Researcher: The site is a mostly helical surface where leucines and methionines lie among charged and polar side chains. How does a nanobody cover the greasy parts while satisfying their polar neighbours? The target is an importin N-terminal domain-containing protein from Rotaria, possibly just one domain of it.

Target sequence: MESSSDLRSMIEQTLTMIITPDQQLIEKGQTQLQALELLDTYALALTEISIDNKRDISIRQLAGVLLRKYVSKHWTKDIENFIEPEVPEQVCR

Starting nanobody: EVQLQESGGGLVQAGGSLRLSCAASGSSASIFLMGWYRQAPGKQREVVAVIFQDDKTAYVDSVKGRFTISRDNAKNTVYLQMNSLKPEDTAVYYCNVDFWPNIPDDEWGKGTLVTVSS

Computed backbone of the complex, before any changes:
Amino acid sequence: MESSSDLRSMIEQTLTMIITPDQQLIEKGQTQLQALELLDTYALALTEISIDNKRDISIRQLAGVLLRKYVSKHWTKDIENFIEPEVPEQVCR
Amino acid sequence: EVQLQESGGGLVQAGGSLRLSCAASGSSASIFLMGWYRQAPGKQREVVAVIFQDDKTAYVDSVKGRFTISRDNAKNTVYLQMNSLKPEDTAVYYCNVDFWPNIPDDEWGKGTLVTVSS
Repeated sequence: MESSSDLRSMIEQTLTMIITPDQQLIEKGQTQLQALELLDTYALALTEISIDNKRDISIRQLAGVLLRKYVSKHWTKDIENFIEPEVPEQVCR
Repeated sequence: EVQLQESGGGLVQAGGSLRLSCAASGSSASIFLMGWYRQAPGKQREVVAVIFQDDKTAYVDSVKGRFTISRDNAKNTVYLQMNSLKPEDTAVYYCNVDFWPNIPDDEWGKGTLVTVSS
């Protein structure tokens, strides 16, 4: 049985591998991320990670980047009910 | 160390079917996440289907309804049933296993070629 907390933990570990300066870990993380993004709860998990102020800033930022990429890729078809992410504006840039 | 052996590839006409197998040996550890991936000539390797420890599955959109991933835990074997094959499915198919939360070694098989002729 796999719960959403298990998926979130797997995604967080995968993101950690991707930001590690080790080519083998980066490749493993990218492979795992491809698999995880097929799950229908992937976008929700990324959202939860990106707004969790108890997580390392690098992990939160990467989760946000990946969420935007995911939404852009799937925007026009099967995510009509998905809440559009608001881009945080530190400055009007 | 885990050894992976893919099999079941071959030449098939469009509309045909193939069943790929990936046998894991050298460990009795539970496979947490297993995936089938494919690489067409000149393209990057892409995920096709995944199966989790609890048998939950997920598929890339292009194969939904045509491909089915399944597992036989007694044989430590994962299968990919590919139906209604299209020329676009032509690729070398690889399996990969992950024994999360242990991430020391990422194991790939050597791949099995699937050629779908029109």

Modeller: Every structure and binding effect here is predicted by computation, not measured. Numbering is sequential along each chain, with no antibody scheme. The starting nanobody, our first parent, has no reliable pose on the target.

Researcher: What does F52Y do in the binder's CDR2?

Modeller: Predicted affinity is essentially unchanged, so the parent stays. Neither ring gives a dependable pose, which leaves no contacts to interpret.

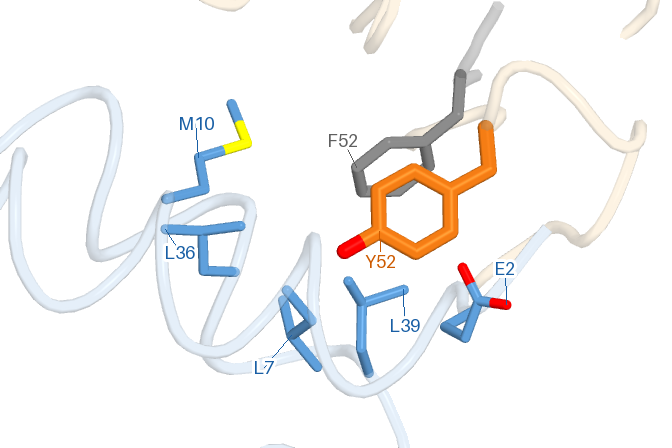
F52Y near target E2, L7, M10, L36 and L39, with the old side chain gray, the new one orange and target residues blue. Only one of the repeated predictions is pictured each time, with dashes for its possible hydrogen bonds; the text counts only contacts that most of the models share.

Researcher: And D105L, in CDR3?

Modeller: The modelled interface improves, and this variant becomes the parent. A credible pose appears, with L105 resting against target Q24. Leucine is cheaper to bury than a carboxylate, which may help the loop settle.

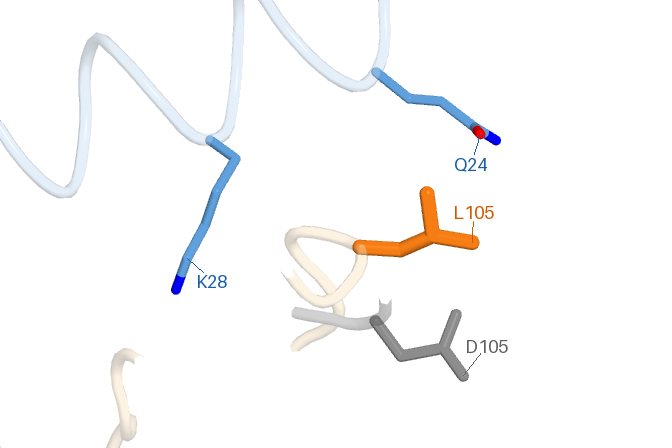
D105L with target Q24 and K28.

Researcher: What about F52Y on this parent?

Modeller: Predicted affinity holds level, and we keep phenylalanine. F52 lies against target L36 and L39, whereas tyrosine meets L7 and L39. Binder D54 also loses its contacts with target M1 and E2. Either ring seems to suit these leucines, with no net benefit from the hydroxyl.

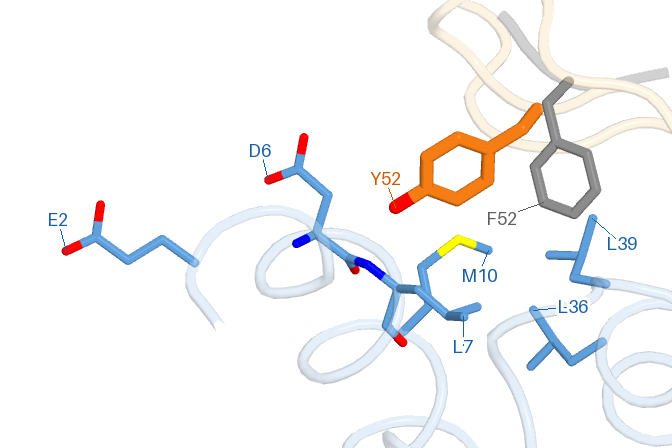
F52Y among target E2, L7, L36 and L39.

Researcher: How does D106S fare in CDR3?

Modeller: The modelled interface is about as good as before, so the parent stands. D106 lies against target E27 and K28 and hydrogen-bonds to T31, while serine makes no lasting contact. Binder D98 loses its salt bridge to target K28, but binder W100 gains a hydrogen bond to target Q13, which may compensate.

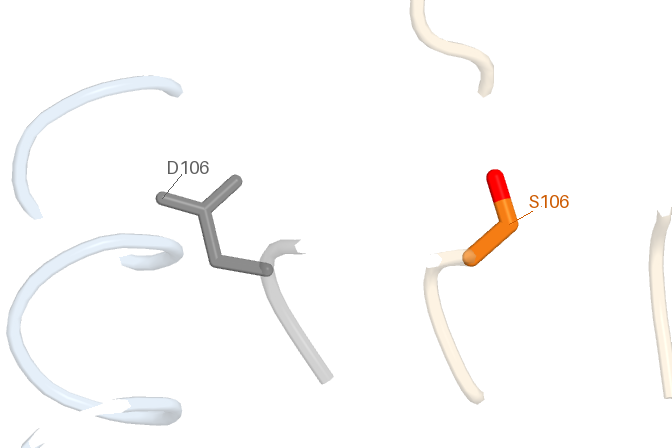
D106S, with the old binder overlaid on the new pose and no target residue near enough to draw.

Researcher: What happens with V97T, at the base of CDR3?

Modeller: Predicted affinity is far lower, and valine stays. The backbone of V97 hydrogen-bonds to target K28, but with threonine there is no reliable pose. Threonine has the same backbone, so that bond alone cannot explain it. Perhaps a polar side chain unsettles the loop's footing.

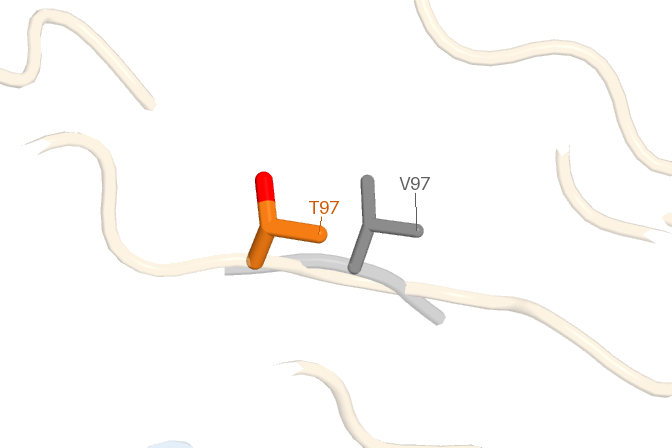
V97T, with no target residue near enough to draw.

Researcher: And A58L, in CDR2?

Modeller: The modelled interface deteriorates sharply, so we keep alanine. A58 sits against target L38, and with leucine the pose becomes uncertain. The larger side chain may be hard to accommodate in this parent, though that is only an inference.

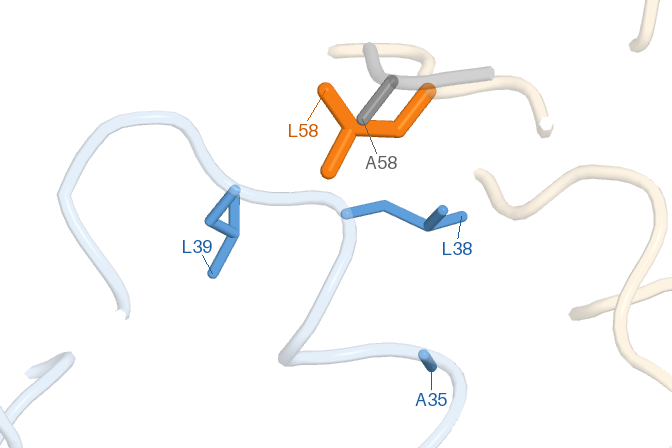
A58L beside target A35, L38 and L39.

Researcher: What does D106G give?

Modeller: There is little change in predicted affinity, and the parent remains. Glycine gives up aspartate's contacts with target E27 and T31 and only grazes K28, which binder L105 now leans on. As with serine, the aspartate appears dispensable.

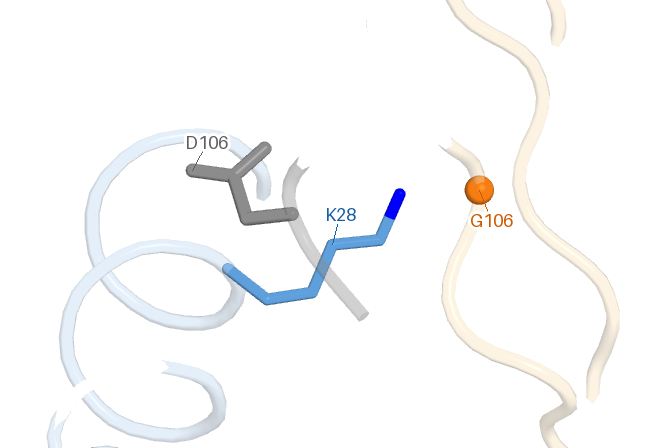
D106G near target K28, with the old binder overlaid on the new pose.

Researcher: And D106F?

Modeller: Predicted affinity is higher, making this the new parent. The ring lies on target K28 and T31, giving up aspartate's hydrogen bond to T31. Lysine's hydrocarbon stem and threonine's methyl group plausibly make a good seat for it. The binder's I103 backbone and W108 also gain hydrogen bonds to target K28 and E27, respectively, although binder K56 loses a salt bridge to target D40.

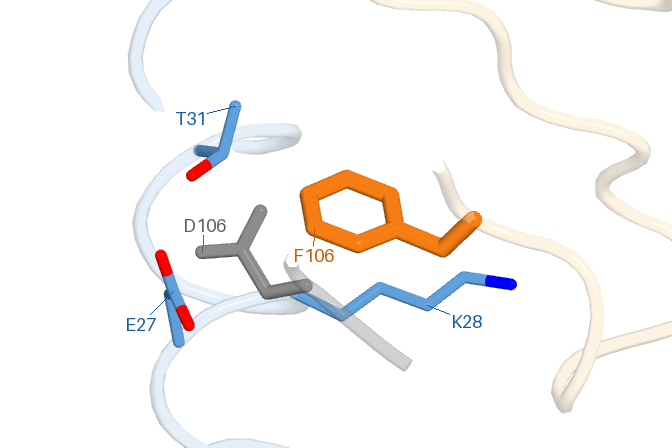
D106F with target E27, K28 and T31.

Researcher: What about D98Y together with I103H, both in CDR3?

Modeller: The modelled interface deteriorates, and neither replacement is kept. D98 forms a salt bridge with target K28 and touches Q32. Tyrosine reaches M10, Q13 and Q32 but cannot pair charges. I103 rests on K28 and hydrogen-bonds to it through the backbone, whereas histidine has no stable contact. The pose also shifts. Losing hold of K28 is a plausible cause, but we cannot divide the blame.

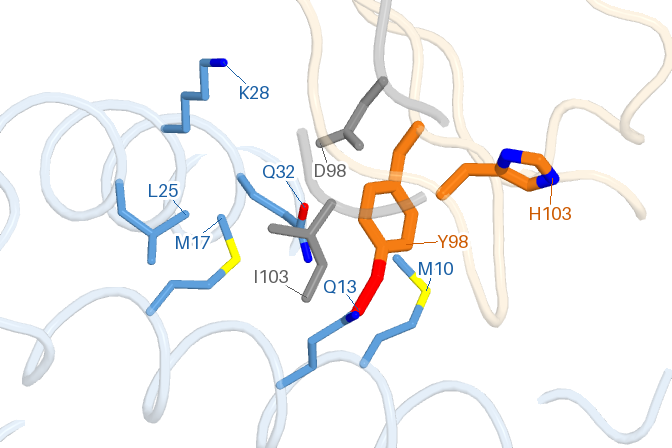
D98Y and I103H with target M10, Q13, K28 and Q32.

Researcher: How does F106V compare?

Modeller: Predicted affinity is lower, so phenylalanine stays. Valine fails to keep the ring's contacts with target K28 and T31, and binder framework residue Y37 loses its hydrogen bond to the T31 backbone. Being hydrophobic is apparently not enough here, and the ring's reach probably matters.

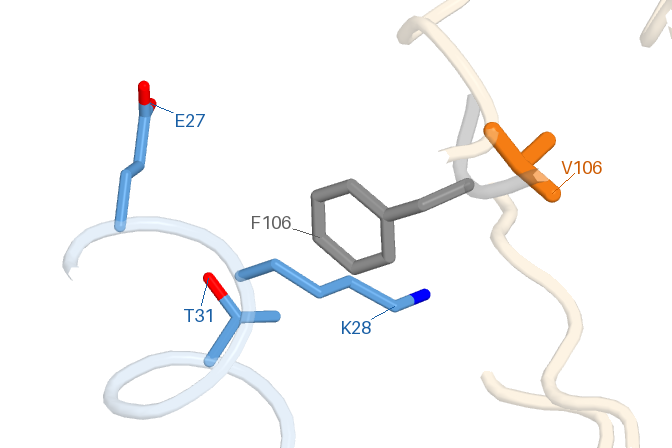
F106V beside target E27, K28 and T31.

Researcher: What comes of D55G with K56T, in CDR2?

Modeller: The modelled interface improves, and both carry forward. Position 55 has no persistent target contact before or after. K56 lies against target L39, while threonine just brushes M1 and L39. Binder W100 gains contact with target L36. These contacts hardly explain the gain. Glycine might ease the turn, but neither replacement can be credited alone.

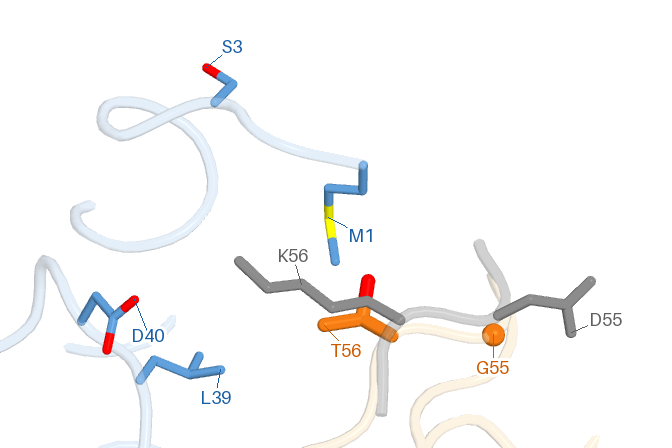
D55G and K56T near target M1, S3, L39 and D40.

Researcher: And F52G?

Modeller: This variant has lower predicted affinity and is set aside. The ring's packing against target L36 and L39 disappears, leaving glycine scarcely touching E2. The pose moves, and binder L33 takes up contact with L36, apparently without making up for the ring. The leucine patch seems to need covering.

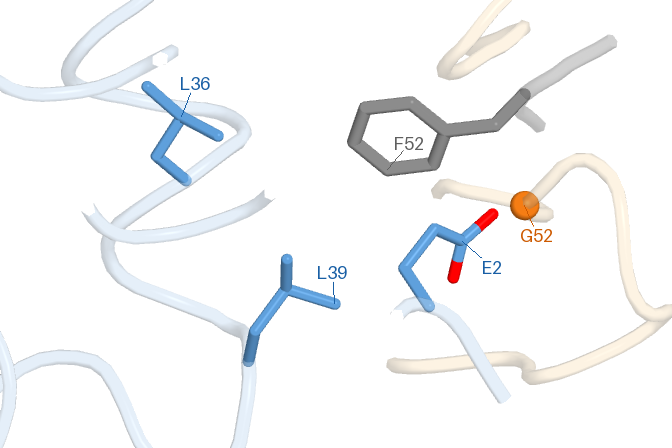
F52G with target E2, L36 and L39.

Researcher: What does D54R do in the same loop?

Modeller: Predicted affinity is higher, and the variant takes over as parent. D54 hydrogen-bonds to the backbone of target M1. Arginine lies along M1 and E2 and hydrogen-bonds to both through its own backbone. Binder F32 and F52 also gain contact with E2, though W100 loses target Q32 and L36. Removing a negative charge beside a glutamate may help, as may the longer side chain, but no salt bridge appears.

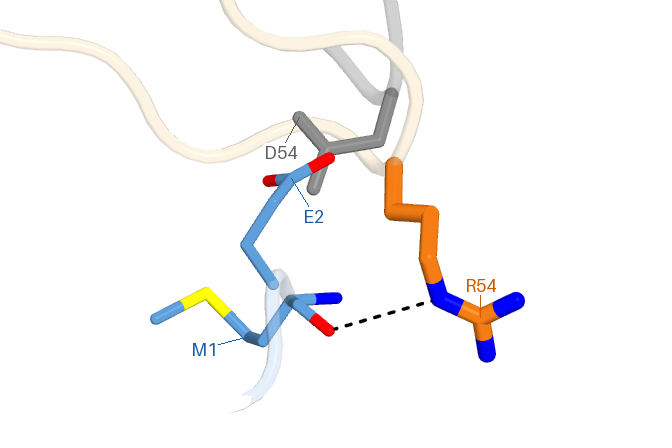
D54R with target M1 and E2.

Researcher: What about D98L?

Modeller: Predicted affinity is much lower, so aspartate stays. Leucine keeps the contact with target Q32 and adds M10, but forfeits the K28 salt bridge. Binder R54 and T56 also lose backbone hydrogen bonds to target M1 and E2. As with tyrosine, extra packing does not seem to substitute for the charge pair.

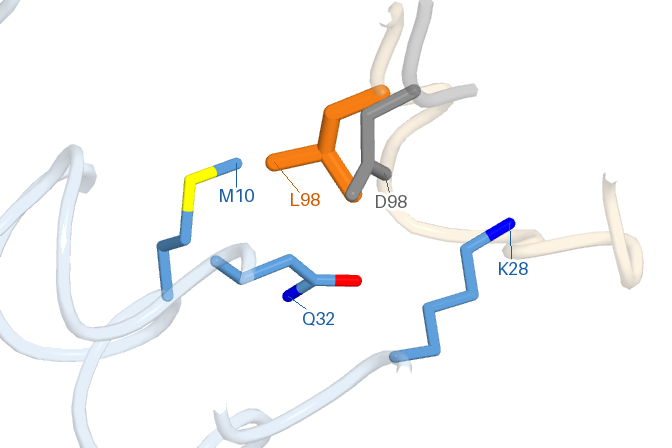
D98L with target M10, K28 and Q32.

Researcher: And F52L combined with D98L?

Modeller: The modelled interface deteriorates badly, and the parent is retained. F52 touches target E2, L7, L36 and L39, while leucine reaches only E2 and L39. L98 again meets M10 and Q32 without the salt bridge. Since D98L alone already causes a large decline, the separate cost of F52L is unclear.

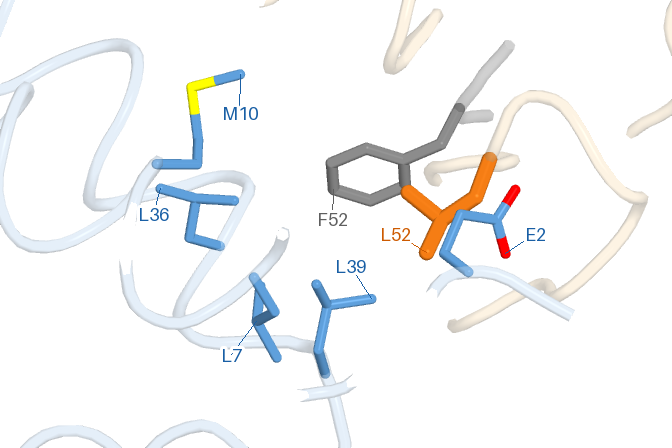
F52L among target E2, L7, L36 and L39.

Researcher: How does Q53R fare in CDR2?

Modeller: Predicted affinity is about the same, and glutamine remains. Both residues hydrogen-bond to target E2 through their backbone, which probably explains why the side chain makes little difference. A positive charge near that glutamate is not automatically useful.

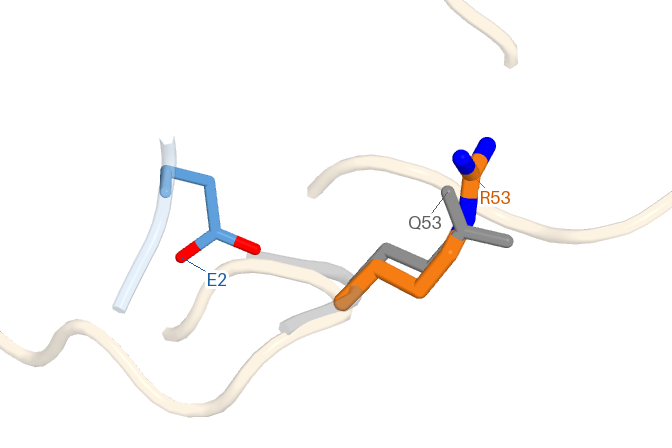
Q53R beside target E2.

Researcher: What happens with A58L in CDR2 plus W100E in CDR3?

Modeller: The modelled interface deteriorates, so neither is adopted. Leucine extends alanine's contact with target L38 to L39 as well, so it can fit in this setting. W100 covers target D6, S9 and M10 and hydrogen-bonds to Q13, whereas glutamate offers only a backbone hydrogen bond to K28. Losing the broad indole looks costly, but A58L was unfavorable on an earlier parent, so either could contribute.

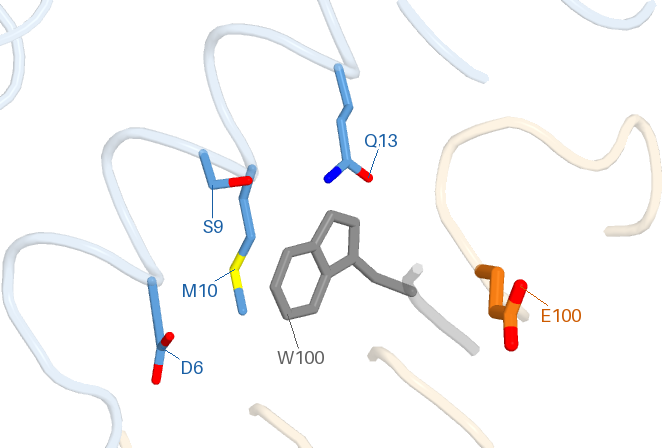
W100E with target D6, S9, M10 and Q13.

Researcher: Which design comes out best overall?

Modeller: The parent carrying D54R, D55G, K56T, D105L and D106F. Its predicted affinity is far higher than that of the starting nanobody, and its modelled pose is confident.

Final nanobody: EVQLQESGGGLVQAGGSLRLSCAASGSSASIFLMGWYRQAPGKQREVVAVIFQRGTTAYVDSVKGRFTISRDNAKNTVYLQMNSLKPEDTAVYYCNVDFWPNIPLFEWGKGTLVTVSS

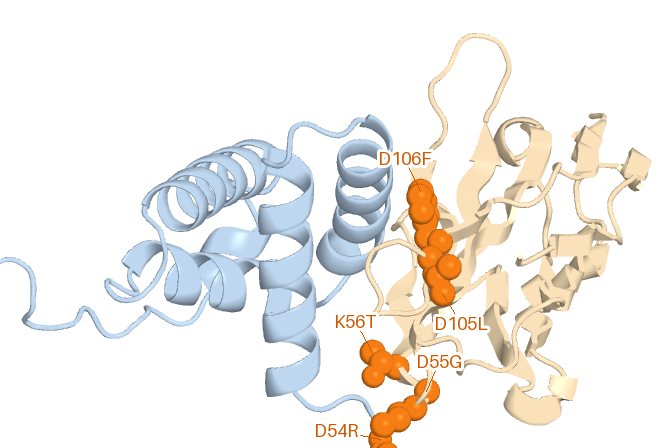
The final complex, with the target pale blue, the binder pale orange and side chains that differ from the start as orange spheres.

Researcher: So what does this target want from a binder?

Modeller: The predictions favor aromatic rings on its nonpolar surfaces, with a charge pair and hydrogen bonds around them. Binder position 52 suits phenylalanine or tyrosine over the target's L7, L36 and L39 patch. Position 106 favors phenylalanine against target K28 and T31. W100 covers the helix around target M10 and Q13, though its contribution is not isolated.

Target K28 is a hub, pairing with binder D98 and hydrogen-bonding to the CDR3 backbone, so the predictions favor aspartate at 98, with leucine over aspartate at 105. At the target's N-terminus, they favor arginine at binder position 54 and the G55 and T56 pair, in a loop that holds M1 and E2 largely through backbone hydrogen bonds. Binder framework residues Y37, V47 and W108 complete the interface along target E27, T31, Q34 and L38.

The modelled results argue against trading the charge at 98 for hydrophobic bulk, stripping the ring from 52 or 106, putting threonine at 97, or enlarging A58 to leucine.